A tryptophan on a β-strand is the most distinctive residue of this site on RaiA, a ribosome-associated translation inhibitor from a Calditrichota bacterium. The binder was an antibody Fv, with its heavy chain (HC) and light chain (LC) each numbered sequentially. All structures and outcomes were computed by modelling, and none was measured.

Target: MQMTITARHFTLKDELKAYIEPKAAKLRRYYDGIIDMEIVLGWEKASRYTEFRINVHNKQIVIKESAEEIRKSFDLALGKAQRQIKRYKDKNGQIDKVDKRNITIPETSDQDIFEE

Starting design: VH: QVQLPESGPRLVKPSETLSLTCSVSGESISNGDYMWTWIRQHPGKGLEWIGNINYEEGPYYSPSLKTRLTISIDTSKNQFYLRLNSATAADTAVYYCARQGWLETDTGTPTAVIDVWGQGTTVTVSS VL: DIVMTQSPLSLPVTPGEPASISCRSSQSLLLLNRSNYLDWYLQKPGQSPQLLIYLASNRASGVPDRFSGSGSGTYFTLKISRVEAEDVGVYYCMQAYWIPYTFGQGTKVEIK

Backbone model:
């Protein structure tokens, strides 16, 4: 799974990147058919936001959440992304599950246990 | 109306610190919507963004100057500052303070632009 | 850092004729397949720069409609449909995609 993180109007420090990357990568626990994702972090006036653009087979899932702090906006966006990926999986699950069982994604163990 | 006069010494010796003040009028520097910005222009050359500061976040610096650069705010004086250590002839430029503000867009997401510029002050680094 | 490259660097013009300035970026300025974070500034002689175009194609308030911006991704163009004497100065493109924000070298427009 390819992931890009863009920080706009601020410098993305290693601490925040280390928080974001593993948590976003866990979205694959809910659906291993995720092709790639783009994560944009930024601010707009007083608001801080996180926007996900997640590419799956034949669809793009877009989530944007705002909060007073960037990490809170990311947590909100991540939660919404999890719910929408689960919803997509449930609608497309049998065909996608069969296809996705044969796909190797180098960044995730086949034996991971989902915690959420 | 927002005005951003720059002030400070016009001549700086090599290896010394270049220090400038931007006095903000017509707007509070404590407004969290704005990024208070330094931009410079070398004689006969282009514009270079140096860095900015927001009341609630930053400062943020150009990587090429980061090790020598400090930008700070004094809310009681409604001013922000540029401090550039170890000056060289390459730091000779017109220095602008500026405001990065927000414009509404068709998508509903505001975009940040440099919407107010100071008049500029020339600083020469020479022995 | 995103490198911005303008062409031409000097543009002598005849009033009444069109002019065009190009700007290339070392990476795409199109965010989320939605907006191009490319702005244009004009610095008239003896003045501070002023915003001309934002998001590649939107004219700032008070900018005459003879100015237009276009382009996407890594290639952008500013056009003046009929140059006037007051349009002389140095034109800069700037990427507003992420910090450090970076400018092109500038294009000096002057009357020949």
């Amino acid at each position: 799974m390819q992931m890009t993180i863009t920080a706009r109007h601020f410098t993305l420090k290693d601490e925040l990147k280390a928080y974001i990357e593993p948590k976003a990568a866990k979205l694959r626990r809910y659906y291993d058919g995720i092709i790639d994702m783009e994560i944009v972090l930024g601010w707009e006036k007083a608001s801080r936001y996180t926007e996900f653009r997640i590419n799956v087979h034949n669809k793009q899932i877009v989530i944007k959440e705002s909060a007073e702090e960037i990490r809170k906006s990311f947590d909100l966006a991540l939660g919404k992304a999890q719910r929408q990926i689960k919803r997509y999986k449930d609608k497309n699950g049998q065909i996608d599950k069969v296809d996705k069982r044969n796909i190797t994604i180098p960044e995730t163990s086949d034996q991971d246990i989902f915690e959420e | 109306q927002v005005q951003l006069p720059e002030s400070g010494p016009r001549l700086v010796k090599p290896s010394e610190t270049l220090s400038l003040t931007c006095s903000v009028s017509g707007e509070s520097i404590s407004n969290g919507d704005y990024m208070w910005t330094w931009i410079r222009q070398h004689p006969g050359k282009g514009l270079e963004w140096i860095g900015n500061i927001n009341y609630e976040e930053g400062p943020y610096y150009s990587p090429s100057l980061k090790t020598r650069l400090t930008i700070s705010i004094d809310t009681s004086k409604n001013q922000f500052y540029l401090r550039l250590n170890s000056a060289t002839a390459a730091d000779t430029a017109v220095y602008y303070c500026a405001r990065q503000g927000w414009l509404e867009t068709d998508t509903g997401t505001p975009t940040a632009v440099i919407d107010v510029w100071g008049q500029g002050t020339t600083v020469t680094v020479s022995s | 850092d995103i490198v911005m490259t303008q062409s031409p660097l000097s543009l002598p013009v005849t009033p009444g004729e069109p002019a065009s300035i190009s700007c290339r970026s070392s990476q795409s300025l199109l965010l989320l397949n939605r907006s191009n974070y490319l702005d244009w500034y004009l610095q008239k002689p003896g003045q501070s720069p002023q915003l001309l175009i934002y998001l590649a194609s939107n004219r700032a308030s008070g900018v005459p409609d003879r100015f237009s911006g276009s382009g996407s991704g890594t290639y952008f163009t500013l056009k003046i449909s009929r140059v006037e004497a007051e349009d002389v100065g140095v034109y800069y493109c700037m990427q507003a995609y992420w910090i450090p924000y970076t400018f092109g070298q500038g294009t000096k427009v002057e009357i020949k």

Initially, the HC surrounded that tryptophan, target W43, and reached E44, K45 and R48. The LC covered target T6 to T11 and a strand surface formed by E38, V40, E51 and R53. Each variant was built on the best design so far, called the reference.

## Variant 1

HC E57D+E104Y replaced two glutamates: E57 lay against target W43 and paired with R48, while E104 paired with K45. Next to the reference, the variant was predicted to bind far worse. It had no reliable pose. Aspartate's shorter reach and tyrosine's lack of charge may have weakened both salt bridges.

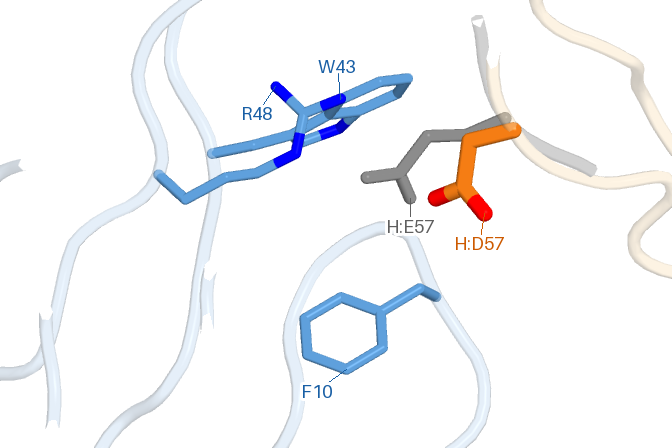
HC E57D beside target F10, W43 and R48, with the old side chain gray, the new one orange and target residues blue. Only one of the repeated predictions is pictured each time, with dashes for its possible hydrogen bonds; a bond that most other predictions lack is treated as absent in the text.

## Variant 2

HC M35Q was combined with LC L32R. M35 touched target W43, while L32 rested on E38, V40, E51 and R53, its backbone hydrogen-bonded to R53. Predicted affinity sank far below the reference. The model could not place the binder with confidence. Both mutations made hydrophobic contacts polar, but their effects could not be separated.

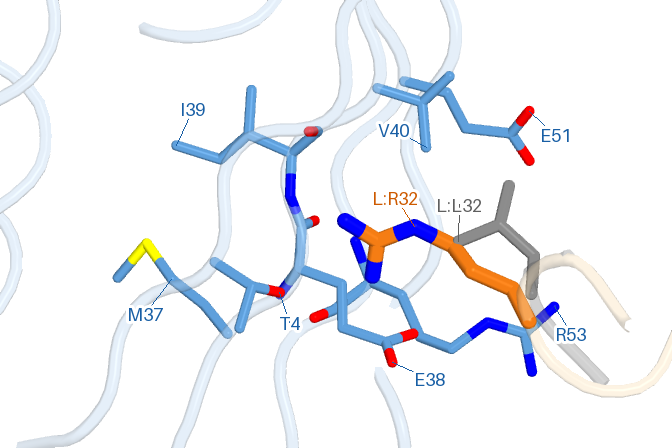
LC L32R overlaid on the earlier pose, near target E38, V40, E51 and R53.

## Variant 3

HC N54L accompanied LC N36S+A96N. N54 touched target W43, A96 made a backbone hydrogen bond to R8, and N36 had no consistent contact. Together they produced a predicted gain in binding, and this variant became the reference.

HC L54 stayed on W43, and LC N96 kept the backbone bond. LC Y101 now leaned on target H9, while HC E104 lost its salt bridge to K45. Leucine plausibly suited the nonpolar indole face better than asparagine, although no mutation was tested alone.

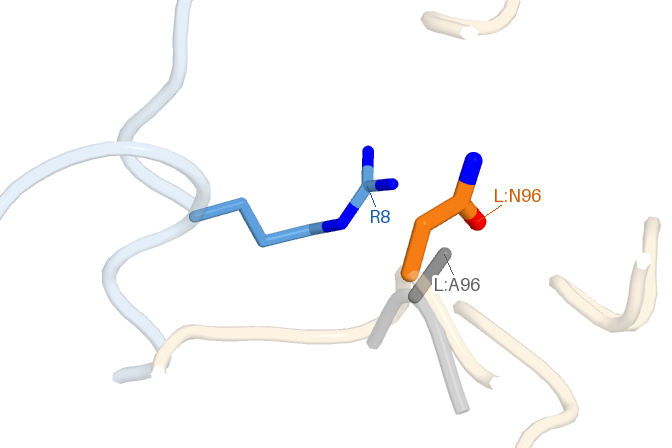
LC A96N beside target R8.

## Variant 4

HC L54I joined LC L32Y+R34K. L54 contacted target W43, L32 covered the surface around V40, and R34 paired with E51 close to the like-charged R53. The reference was predicted to remain the far better binder. With no dependable pose, the cause was unclear, though altered branching, added bulk or a changed salt-bridge geometry could each have disturbed the fit.

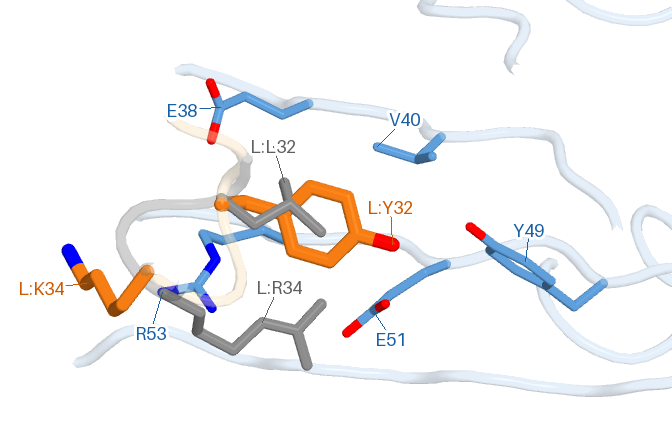
LC L32Y+R34K overlaid on the earlier pose, near target E38, V40, Y49, E51 and R53.

## Variant 5

HC L54Y and LC R34L+Y97E again altered the partners of target W43 and E51, along with Y97, which lay on T6 and bonded to R8 through its backbone. The variant was expected to bind far worse than the reference. No convincing pose emerged. Losing the charge opposite E51 or the ring on T6 may have mattered, as may crowding at W43.

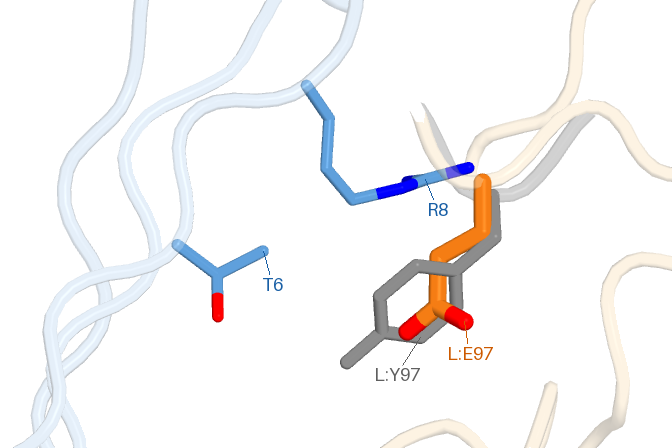
LC Y97E overlaid on the earlier pose, near target T6 and R8.

## Variant 6

In HC D33E+Y60F+A112R, the old D33 touched target K45 and hydrogen-bonded to the A46 backbone. Y60 contacted F10, T11 and W43, and A112 grazed H9. Computed affinity fell far below the reference. The pose was too uncertain to interpret. A longer acid, a missing hydroxyl and a bulky cation near H9 were all possible causes.

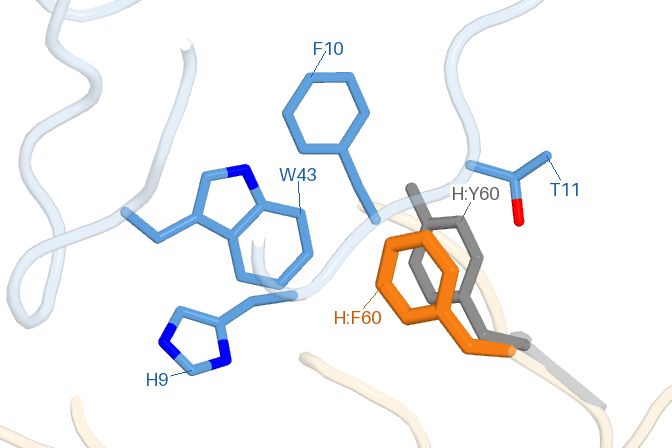
HC Y60F overlaid on the earlier pose, near target H9, F10, T11 and W43.

## Variant 7

LC L32F+I99L changed the leucine over target V40 and the isoleucine against H9 and F10. The pair produced essentially no net change in predicted binding, so the reference stayed.

Both new side chains kept the same neighbors, but LC F32 lacked the backbone bond to target R53, and LC Y101 stopped leaning on H9. Either both hydrophobic swaps were tolerated or their effects cancelled.

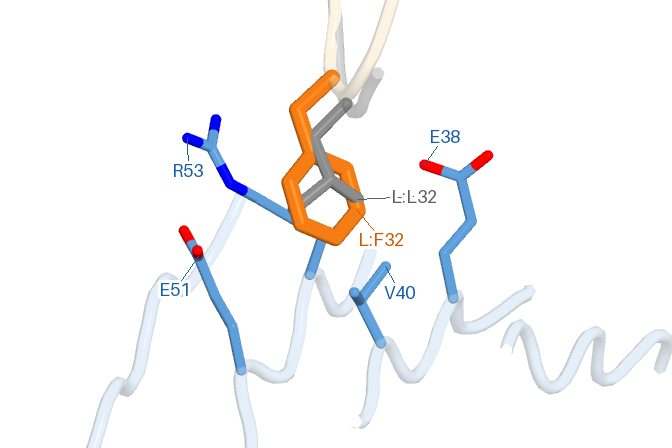
LC L32F beside target E38, V40, E51 and R53.

## Variant 8

HC M35Q+E56S replaced the methionine on target W43 and a glutamate that had initially paired with R48 but no longer held a stable contact. The reference was outperformed in the prediction, and both mutations were carried forward.

HC Q35 still lay against W43, and S56 had no regular partner. HC W102 reached target H9 as LC Y101 lost its hold there. These contacts did not clearly explain the gain, but glutamine at HC 35 was evidently acceptable here, so it was unlikely to account for variant 2 alone.

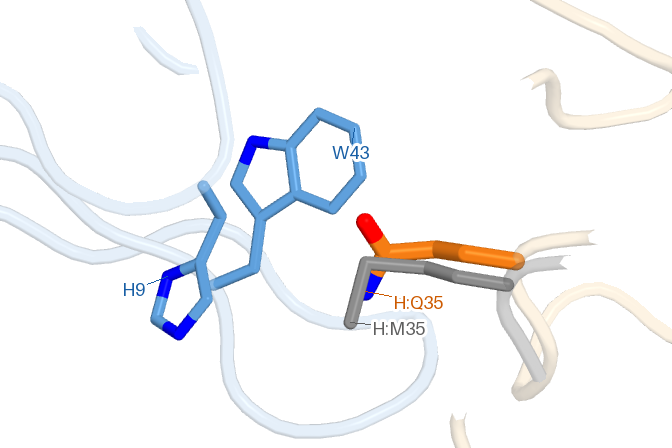
HC M35Q beside target H9 and W43.

## Variant 9

HC Y60G and LC L32I changed the tyrosine spanning target F10, T11 and W43 and the leucine over V40. Compared with the reference, modelled binding was far worse. The binder found no well-defined position. Removing an entire ring from between two target aromatics seemed the likelier cause, though isoleucine's β-branch may also have fitted poorly.

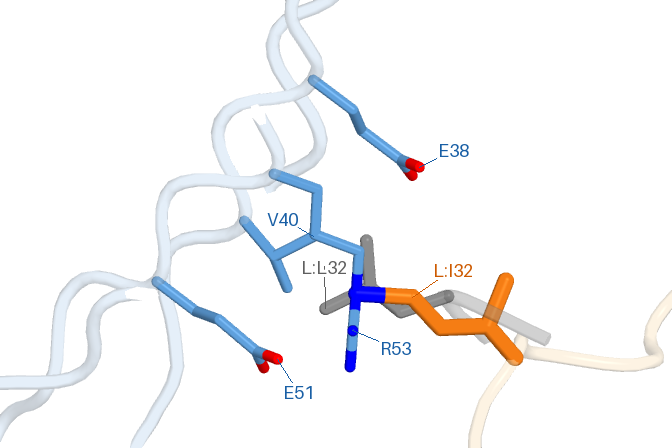
LC L32I beside target E38, V40, E51 and R53.

## Variant 10

LC W98V+I99L altered the tryptophan on target T6 and the isoleucine on H9 and F10. Predicted affinity rose above the reference, and the variant took its place.

LC V98 only brushed target T6 and A7, while L99 kept H9 and F10. HC E104 regained its salt bridge to K45, HC P110 settled against K45, and LC Y101 again hydrogen-bonded to H9, which HC W102 left. Shedding the bulky indole may have let both chains seat better. I99L had brought no net gain in variant 7, but it had a different partner there, so the credit remained uncertain.

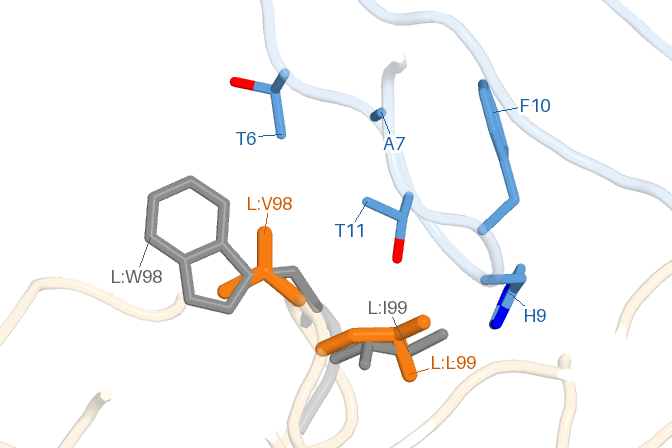
LC W98V+I99L beside target T6, A7, H9, F10 and T11.

## Variant 11

HC L54R was combined with LC Y97F+Y101R. L54 touched target W43, Y97 engaged T6 and R8, and Y101 hydrogen-bonded to H9. The reference was expected to stay much the better binder.

HC R54 kept W43 and bonded to the K45 backbone, but came close to target R48. LC F97 preserved its contacts, whereas R101 traded H9 for the R8 backbone, and HC W102 returned to H9. Repulsion from this basic part of the target may have outweighed the new hydrogen bonds.

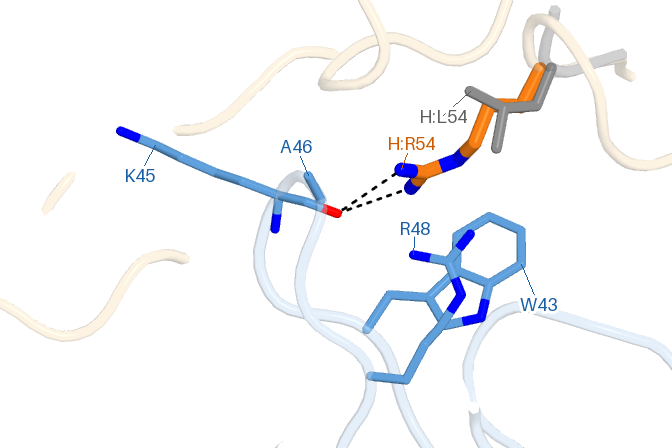
HC L54R beside target W43, K45, A46 and R48.

## Variant 12

LC L32R+Y97L changed the leucine over target V40 and the tyrosine on T6. The variant was predicted to bind worse than the reference.

LC R32 formed salt bridges with target D36 and E38 and still touched R53, but gave up V40, E51 and the backbone bond. LC L97 kept its bond to R8 yet lost T6, and LC L31 left R8. HC Q35 and A112 gained contacts with H9. The new polar interactions apparently did not repay the lost packing.

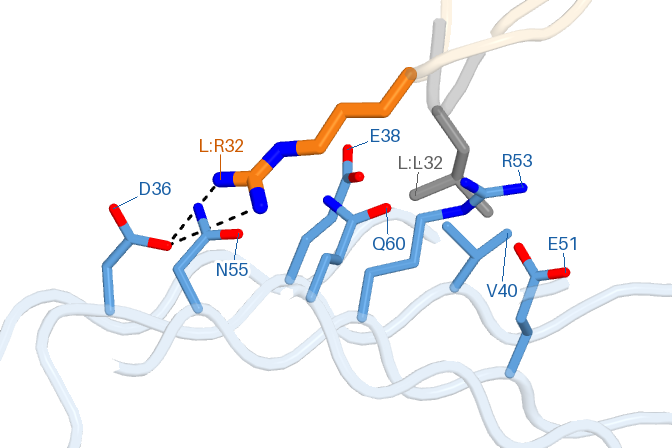
LC L32R near target D36, E38, V40, E51 and R53.

## Variant 13

HC W102E accompanied LC L32R. W102 stretched across target W43, E44 and K45, and L32 covered V40 and its neighbors. Predicted affinity dropped far below the reference. No trustworthy pose remained. Since R32 had still allowed one in variant 12, suspicion fell on exchanging a broad ring for an acid beside target E44.

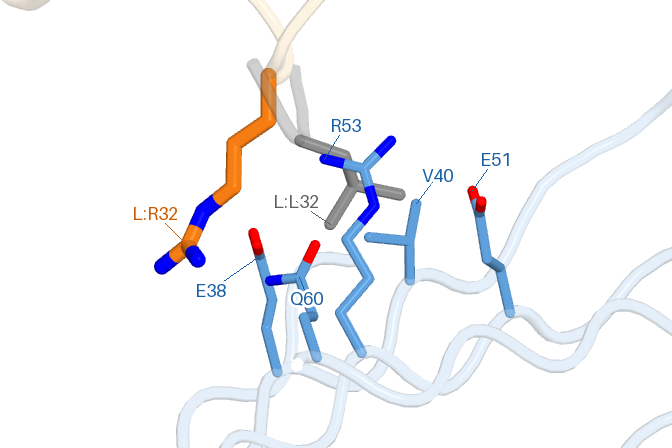
LC L32R near target E38, V40, E51 and R53.

## Variant 14

HC D33P and LC Y97N replaced the aspartate at target K45 and A46 and the tyrosine at T6 and R8. Together they caused a large loss in predicted binding against the reference.

HC P33 touched K45 and A46 without the hydrogen bond, and LC N97 bonded to and lay against R8 but left T6. HC E104 pressed closer to K45, while HC P110 lost K45, LC L31 lost V40, and LC L32 lost its bond to R53. These scattered losses suggested a looser fit across both chains.

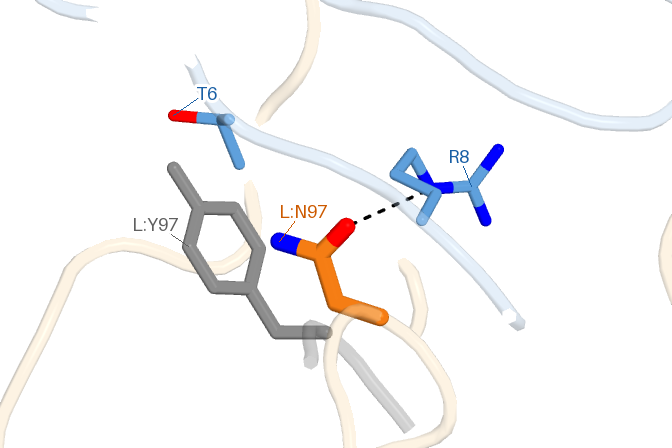
LC Y97N beside target T6 and R8.

## The best design and the site's preferences

Variant 10 was the best overall, with a confidently modelled interface and predicted binding far better than the start. It carried HC M35Q+N54L+E56S and LC N36S+A96N+W98V+I99L.

Final design: VH: QVQLPESGPRLVKPSETLSLTCSVSGESISNGDYQWTWIRQHPGKGLEWIGNILYSEGPYYSPSLKTRLTISIDTSKNQFYLRLNSATAADTAVYYCARQGWLETDTGTPTAVIDVWGQGTTVTVSS VL: DIVMTQSPLSLPVTPGEPASISCRSSQSLLLLNRSSYLDWYLQKPGQSPQLLIYLASNRASGVPDRFSGSGSGTYFTLKISRVEAEDVGVYYCMQNYVLPYTFGQGTKVEIK

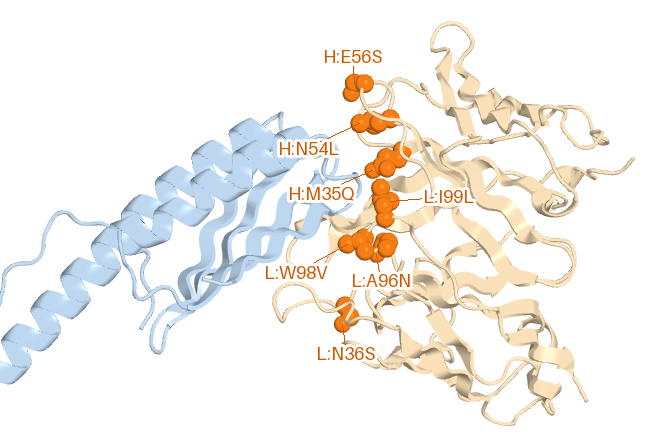
The final complex, with the target pale blue, the binder pale orange and side chains that differ from the start as orange spheres.

Because mutations always came in groups, these preferences were inferences. Around target W43, the predictions favored uncharged packing from HC Q35 and L54 and the rings of HC Y60 and W102. The neighboring loop and strand suited acids: HC D33 and E104 at target K45, and HC E57 at R48.

On the LC, they favored L32 or possibly phenylalanine over target V40, R34 opposite E51, Y97 on T6, a compact V98, L99 against H9 and F10, and Y101 bonded to H9. Backbone bonds from LC 96 and 97 held target R8. The predictions argued against adding positive charge near target R48, removing the rings at HC 60, HC 102 or LC 97, and trading hydrophobic cover of target V40 for salt bridges.